# Reading a nanobody interface on a VOC domain protein, one edit at a time

The target chain ends in a phenylalanine, and that last aromatic ring helps form the surface a nanobody is asked to recognize here. Beside it lie a tyrosine, a proline and a glutamate from the same tail. A nearby loop adds another proline and tyrosine, and strands supply a tryptophan and a methionine. The site is largely greasy and aromatic, with a few polar groups and exposed stretches of backbone.

The target is a VOC domain-containing protein, and the binder is a single-domain antibody (VHH). Both the structures and the binding outcomes below are computed, not measured.

Target sequence: MHVPEGFGVVTPYIFADGAEKYVRFLEAAFDAREIGRSMAPNGRIANCQLQFSVTTIMISEASEQFPATRAAHYLYVADADAAMAKAVQAGAEKIMDVGDMPYGDRQGGVRDPAGNIWWVSQRLTDEPYF

Starting nanobody: QVQLVESGGGLVQAGGSLRLSCTASGRTSSIFLMAWFRQAPGKERDRVSAINRSGTRTWYHDSVKGRFTISRDNAKNTVYLQMNSLKPEDTAVYYCAAAAVEPGSPDPFSSYWGQGTQVTVSS

A model of the two together, with the target as the first chain:
Amino acid sequence: MHVPEGFGVVTPYIFADGAEKYVRFLEAAFDAREIGRSMAPNGRIANCQLQFSVTTIMISEASEQFPATRAAHYLYVADADAAMAKAVQAGAEKIMDVGDMPYGDRQGGVRDPAGNIWWVSQRLTDEPYF
Amino acid sequence: QVQLVESGGGLVQAGGSLRLSCTASGRTSSIFLMAWFRQAPGKERDRVSAINRSGTRTWYHDSVKGRFTISRDNAKNTVYLQMNSLKPEDTAVYYCAAAAVEPGSPDPFSSYWGQGTQVTVSS
């Protein structure tokens, strides 16, 4: 089995209304870096690949056949306070204040302009959750 | 849906011992982890110890290793923190906390907190 470097066996694939603007938001909010793209004949993004540290997600312009997706993501970060501030400055809406959680994370949460949720989590230990 | 009630705090001399208790009620079957936090005056709340549902995994902050022991009695829905060889720097309000998995929660895991119990260690 072959999986391209930086991809997971399960790789997120987000359909977004206004995918170009959403890619710029993710870069500003979470330091995602665009590593490549394919464009459709109508000038819209057919597939854009964004790298979050060592992992990759894909983004496409939504359509009538494949409408905008809605999901929640668990995003591990080195500094939850800084990451939350950056996400809000880039246009995300805070939905949970940053705090230390019983399960060993310092965590906050945002809803982004596309309506996706990001749980921004600094793991403070190497123990399992369960 | 889950309530936590702490007890066992008080005033003790350095070198002494206390046992804190935390009893959970409500929808306790959803709890997968219980923890003790503490907050000294002017400080942030710190995680002191934690124990999973089965009691097979425990965790301790380095500052309390060898002195504090966390345990649980599932028949009583109670978690204990045995605090030995207490030092003045252990003085804090101690909070019981629980993590649970509840469908439909806006948080990734639901967190519940007790009201806190004061521990004061005099020199």

Residues are numbered sequentially along each chain. Each design edits the template, meaning the best design so far.

## 1. Glycine in place of Phe32, lysine in place of Asp107

In the starting nanobody, Phe32 in CDR1 packs against the target's Tyr129 and Phe130. Asp107 in CDR3 only grazes the target's Met96 and Trp119. Does the double edit improve predicted binding?

Result: No, a large predicted regression, so the template stays. The model gives no dependable placement for either new residue. Glycine has no side chain to cover the two aromatic rings, which may contribute, but the edits are not separated.

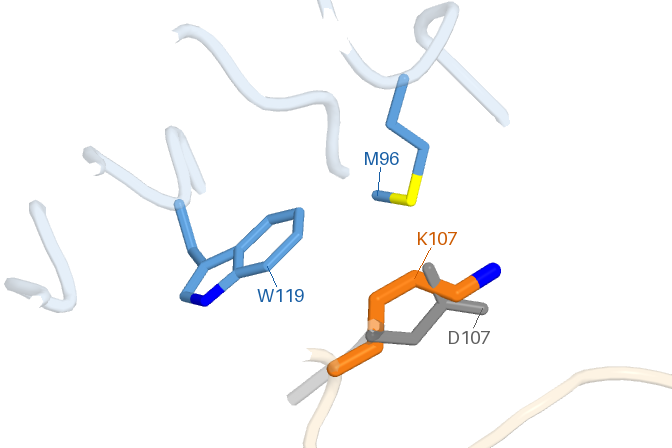
Lysine in place of the binder's Asp107 near the target's Met96 and Trp119, with the old side chain gray, the new one orange and the target's residues blue. Each close-up shows one of several predicted models, with close polar atoms joined by dashes; the description keeps to bonds found in a majority of the models.

## 2. Aspartate in place of Gly104, glycine in place of Asp107

Both positions are in CDR3. Gly104 makes no steady contact with the target, and Asp107 has its light touch on Met96 and Trp119. Up, down or flat: where does predicted binding go?

Result: Up, a clear predicted gain, and this design becomes the template. Gly107 still brushes Met96 and Trp119, and Asp104 touches nothing steadily. The contacts do not explain the gain or show which edit matters.

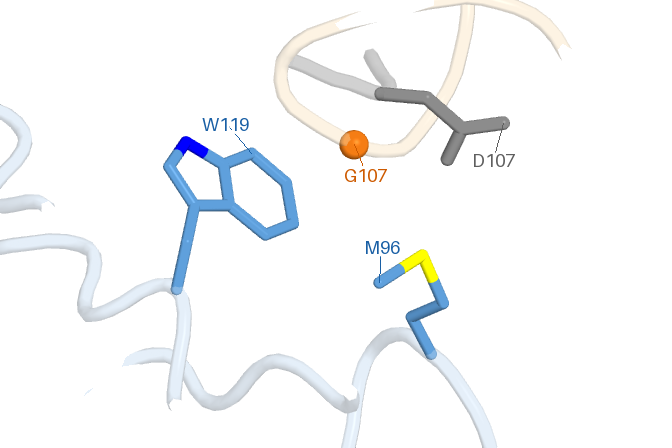
Glycine in place of the binder's Asp107, beside the target's Met96 and Trp119.

## 3. Serine in place of Thr56, asparagine in place of Gly107

Thr56 in CDR2 has no steady target contact, and Gly107 has only its slight one. Does this pair compromise predicted binding relative to the template?

Result: Yes, severely by prediction, and the template is kept. Asn107 packs on Met96 and Trp119 and hydrogen-bonds to the target's Gln107. Arg57 gains a hydrogen bond to the backbone of Phe130, and Pro106 packs on Trp119. Yet the binder's Pro108 loses Tyr74 and Gln107, a loss that may outweigh the additions.

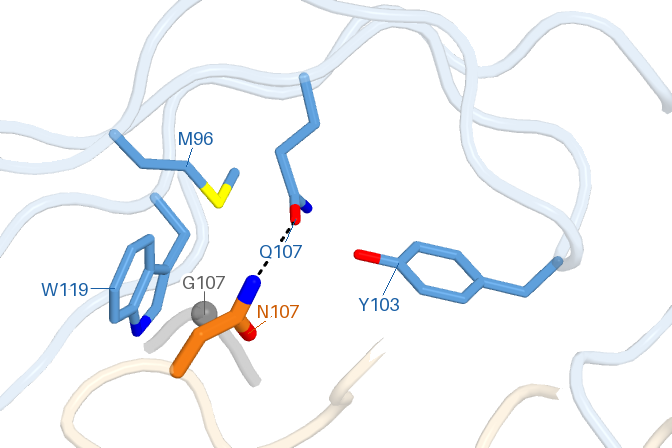
Asparagine in place of the binder's Gly107, with the target's Met96, Tyr103, Gln107 and Trp119.

## 4. Leucine in place of Ala99, phenylalanine in place of Ser111

These two small CDR3 residues both pack on the target's Pro102. Does enlarging them together improve predicted binding?

Result: No, it is much worse by prediction, and the template is unchanged. Neither new side chain is placed reliably. Both are much bulkier than what they replace, so crowding is a plausible cause, though either could be responsible.

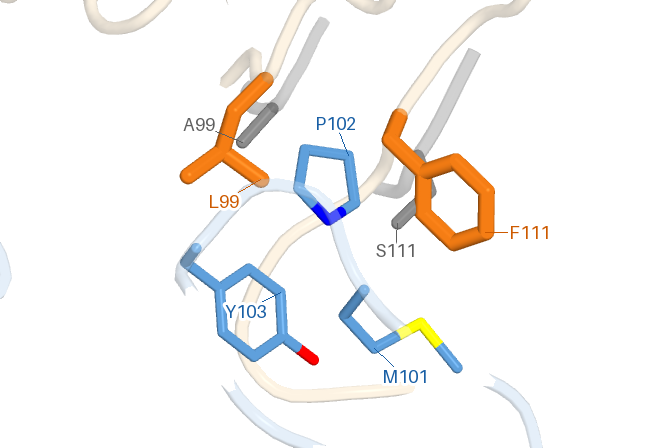
Leucine in place of Ala99 and phenylalanine in place of Ser111 on the binder, near the target's Met101, Pro102 and Tyr103.

## 5. Asparagine in place of Gly107

This is the earlier asparagine edit without its serine partner. Gly107 still makes only its faint contact with Met96 and Trp119. Up, down or flat for predicted binding?

Result: Down, by a large predicted margin, so the template holds. Asparagine alone is enough for a heavy predicted loss. It packs on Met96 and Trp119, but Pro108 loses the target's Gln107 and the framework residue Trp113 loses Pro102. A polar side chain pressed against two nonpolar ones may be a poor match.

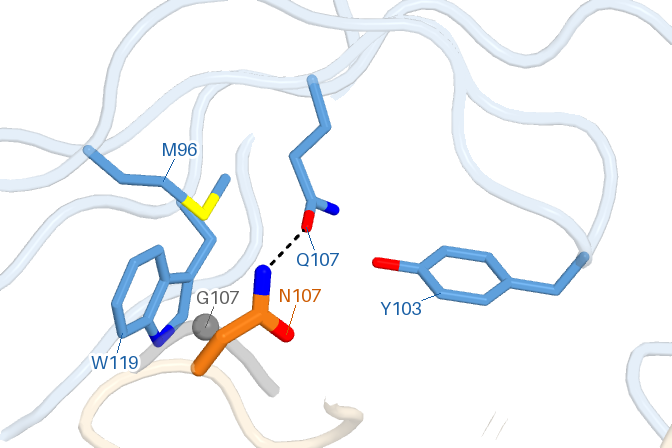
Asparagine alone in place of the binder's Gly107, shown with the target's Met96, Tyr103, Gln107 and Trp119.

## 6. Methionine in place of Ala35, leucine in place of Phe109

Ala35 in CDR1 lightly touches Pro102. Phe109 in CDR3 packs on the target's Tyr103 and Tyr129. Does the pair compromise predicted binding?

Result: Yes, heavily by prediction, and the template remains. Neither replacement has a trustworthy position in the model. Leucine is greasy but not aromatic, which may suit two tyrosines less well, though the methionine could equally be at fault.

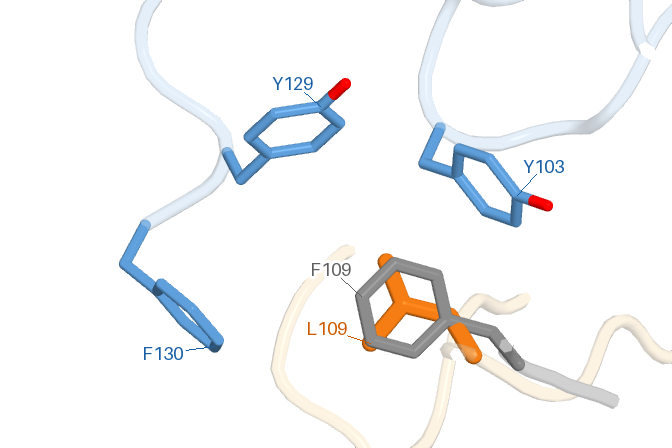
Leucine in place of the binder's Phe109, near the target's Tyr103, Tyr129 and Phe130.

## 7. Tyrosine in place of Phe109

Here Phe109, packed on Tyr103 and Tyr129, keeps an aromatic ring and gains a hydroxyl. Is this an improvement in predicted binding?

Result: No, a large predicted regression, and the template stands. Tyr109 keeps Tyr103 but loses Tyr129. Arg57 gains packing on Phe130 and a hydrogen bond to its backbone, while Pro108 loses Tyr74 and Gln107 and Trp113 loses Pro102. The added polar group may be unwelcome in this aromatic setting.

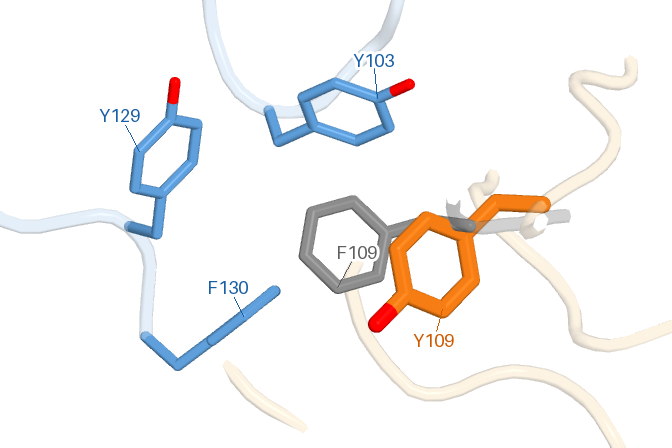
Tyrosine in place of the binder's Phe109, with the target's Tyr103, Tyr129 and Phe130.

## 8. Glutamate in place of Ser29, alanine in place of Val101

Ser29 in CDR1 makes no steady contact, and Val101 in CDR3 just reaches Phe130. Up, down or flat?

Result: Up, a clear predicted gain, and this design is the new template. Neither new residue touches the target steadily, but Phe32 now packs on Tyr129. That may help, though the contacts do not say which edit brings it about.

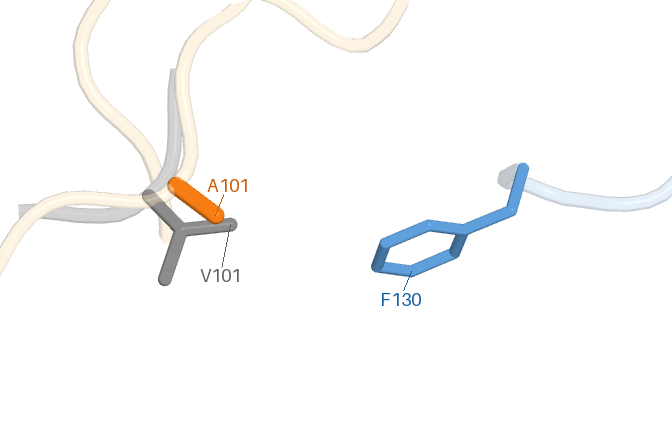
Alanine in place of the binder's Val101, near the target's Phe130.

## 9. Isoleucine in place of Pro108

Pro108 in CDR3 packs on the target's Tyr74, Gln107 and Trp119. Does isoleucine compromise predicted binding?

Result: Yes, by a large predicted margin, so the template carries on. Ile108 keeps only Trp119, and Phe32 loses Tyr129. Both side chains are nonpolar, so shape and proline's rigidity are likelier reasons than greasiness.

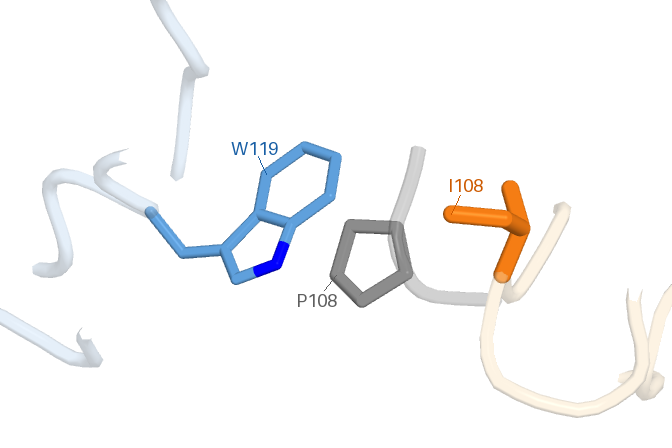
Isoleucine in place of the binder's Pro108 by the target's Trp119, with the old binder laid onto the new pose.

## 10. Glycine in place of Ala35

Ala35 makes slight contact with Pro102, and this edit removes its one methyl group. Does predicted binding improve?

Result: No, it falls far by prediction, and the template is retained. Gly35 has no steady contact with the target. So small a lost contact hardly accounts for so large a drop; glycine's extra backbone flexibility may play a part.

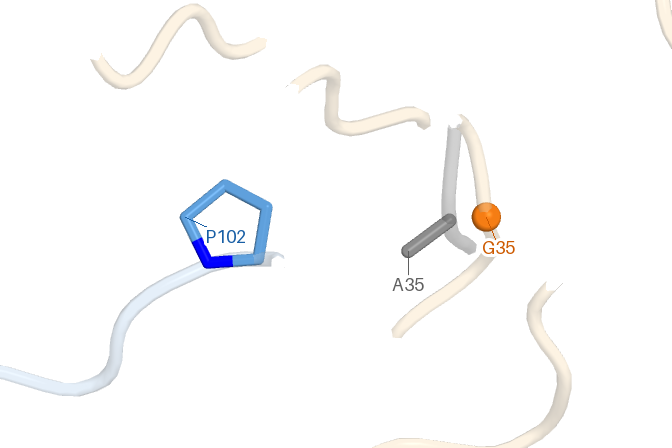
Glycine in place of the binder's Ala35, near the target's Pro102.

## 11. Tryptophan in place of Arg57

Arg57 in CDR2 packs on the target's Pro128. Up, down or flat for predicted binding?

Result: Up, a clear predicted gain, and this single edit gives a new template. Trp57 packs on Glu127 and Pro128 and hydrogen-bonds to the backbone of Phe130. Asn52 and Phe109 also gain packing on Phe130. A broad aromatic side chain probably covers this tail better than arginine does.

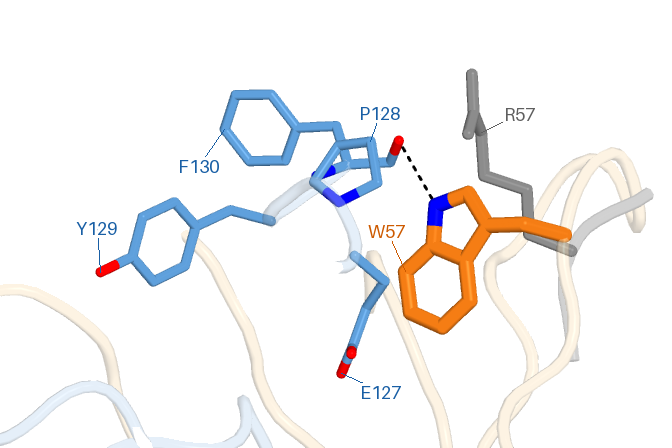
Tryptophan in place of the binder's Arg57, with the target's Glu127, Pro128, Tyr129 and Phe130.

## 12. Arginine in place of Trp57, glycine in place of Phe109

Trp57 holds the contacts just described, and Phe109 packs on Tyr103, Tyr129 and Phe130. Does this pair compromise predicted binding?

Result: Yes, a plain predicted loss, and the template is kept. Arg57 retains only Pro128, and Gly109 barely meets Tyr103. Phe32 loses Tyr103 and Tyr129, and Asn52 loses its packing on Phe130. Pro106 gains packing on Met96 and Trp119 and a hydrogen bond from its backbone to the target's Gln107. Less aromatic cover is the likely reason, with the shares of the two edits unresolved.

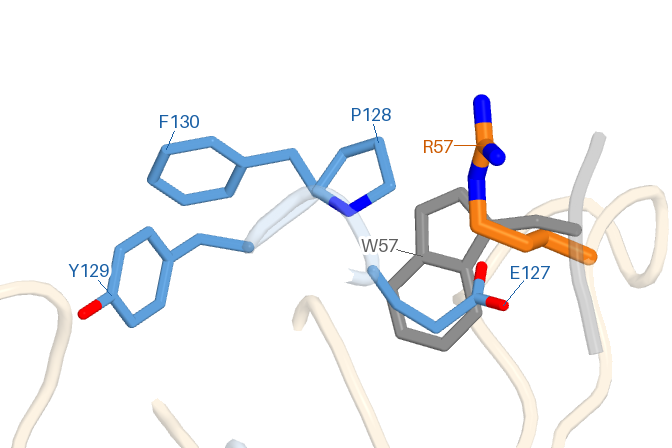
Arginine in place of the binder's Trp57, beside the target's Glu127, Pro128, Tyr129 and Phe130.

## 13. Proline in place of Leu33, tryptophan in place of Asn52

Leu33 in CDR1 packs on Pro102 and Tyr103. Asn52 in CDR2 packs on Phe130 and hydrogen-bonds to its backbone. Is the pair a predicted improvement?

Result: No, a large predicted regression, and the template is untouched. Pro33 loses Pro102. Trp52 packs on Glu127 and Phe130 and hydrogen-bonds to the backbone of Pro128 and Tyr129, but Trp57 loses its own hydrogen bond to Phe130. The bulky newcomer may disturb its neighbor, though proline's effect is not separated.

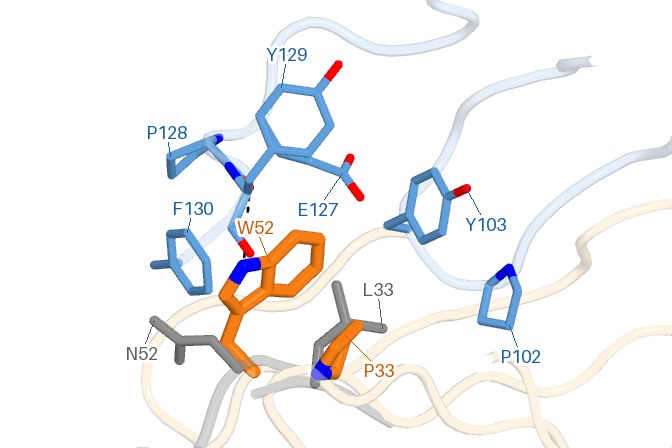
Proline in place of Leu33 and tryptophan in place of Asn52 on the binder, with the target's Pro102, Tyr103, Glu127, Pro128, Tyr129 and Phe130.

## 14. Tryptophan in place of Phe32, arginine in place of Leu33

Phe32 packs on Tyr103, Tyr129 and Phe130, and Leu33 on Pro102 and Tyr103. Up, down or flat?

Result: Down, far down by prediction, so the template does not change. Arg33 forms a salt bridge with the target's Glu127 and hydrogen bonds to the backbone of Pro128 and Tyr129. Elsewhere, Ala35 packs on Pro102, Phe37 packs on Met101, and the binder's Glu44 pairs with the target's Arg106. But Trp32 keeps only Phe130, Asn52 loses its packing there, and Trp57 loses Pro128 and its hydrogen bond. The new polar contacts probably do not repay the lost nonpolar packing.

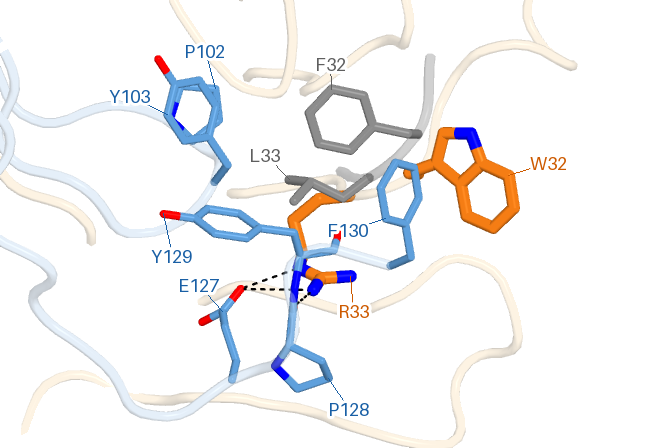
Tryptophan in place of Phe32 and arginine in place of Leu33 on the binder, near the target's Pro102, Tyr103, Glu127, Pro128, Tyr129 and Phe130.

## 15. Serine in place of Trp59, tryptophan in place of Ala99

Trp59 in CDR2 packs on the target's Thr125 and Glu127, and Ala99 packs on Tyr103. Does swapping a large residue for a small one, and a small for a large, compromise predicted binding?

Result: Yes, badly by prediction, and the template stays in place. Neither new residue is placed with confidence. Serine is too small to replace tryptophan's packing, and tryptophan may be too large at position 99; the two effects cannot be told apart.

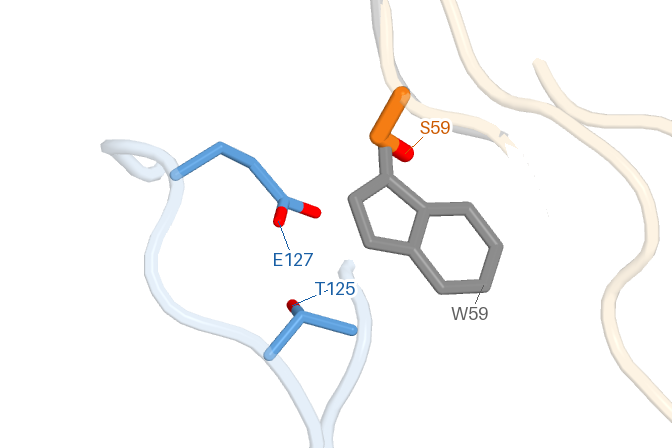
Serine in place of the binder's Trp59, near the target's Thr125 and Glu127, with the variant laid onto the earlier design's pose.

## The best design

The best design is the template from trial 11. It carries Glu29, Trp57, Ala101, Asp104 and Gly107, and is predicted to bind far better than the starting nanobody.

Final nanobody: QVQLVESGGGLVQAGGSLRLSCTASGRTESIFLMAWFRQAPGKERDRVSAINRSGTWTWYHDSVKGRFTISRDNAKNTVYLQMNSLKPEDTAVYYCAAAAAEPDSPGPFSSYWGQGTQVTVSS

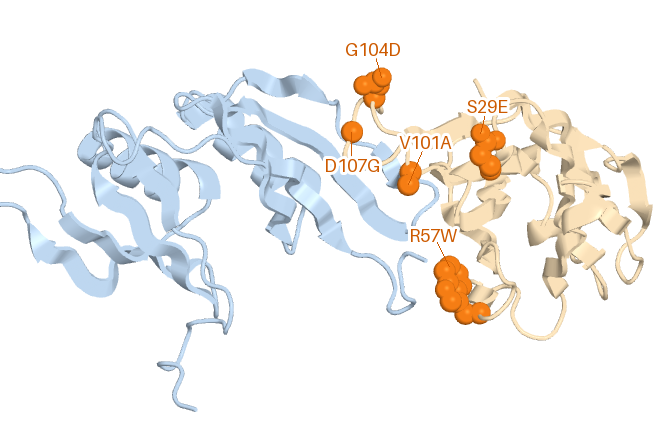
The whole final complex, with the target pale blue, the binder pale orange, and the side chains that differ from the start as orange spheres.

## What this target wants from a binder

The predictions favor an aromatic, closely fitted surface. Around the target's tail, tryptophan at 57 is the best-supported choice, since it beats arginine as a single edit. Phenylalanine at 109 is favored over tyrosine, also tested alone. Phe32 and Trp59 look valuable too, but their replacements were only tried alongside other edits.

Against the target's Tyr74, Gln107 and Trp119, the predictions favor proline at 108, where isoleucine alone does badly. At 107 they favor glycine over asparagine, even though asparagine makes more contacts. Around Pro102 and Tyr103, alanine at 35 is preferred to glycine. Small residues at 99 and 111 and leucine at 33 also seem to fit, with less certainty because those edits came in pairs.

What to avoid, by these predictions, is bulk where small residues nestle, polar groups pressed into greasy spots, and new contacts bought by disturbing old ones. The benefits that arrived with Glu29, Ala101 and Asp104 remain unassigned, because none of these was tested alone.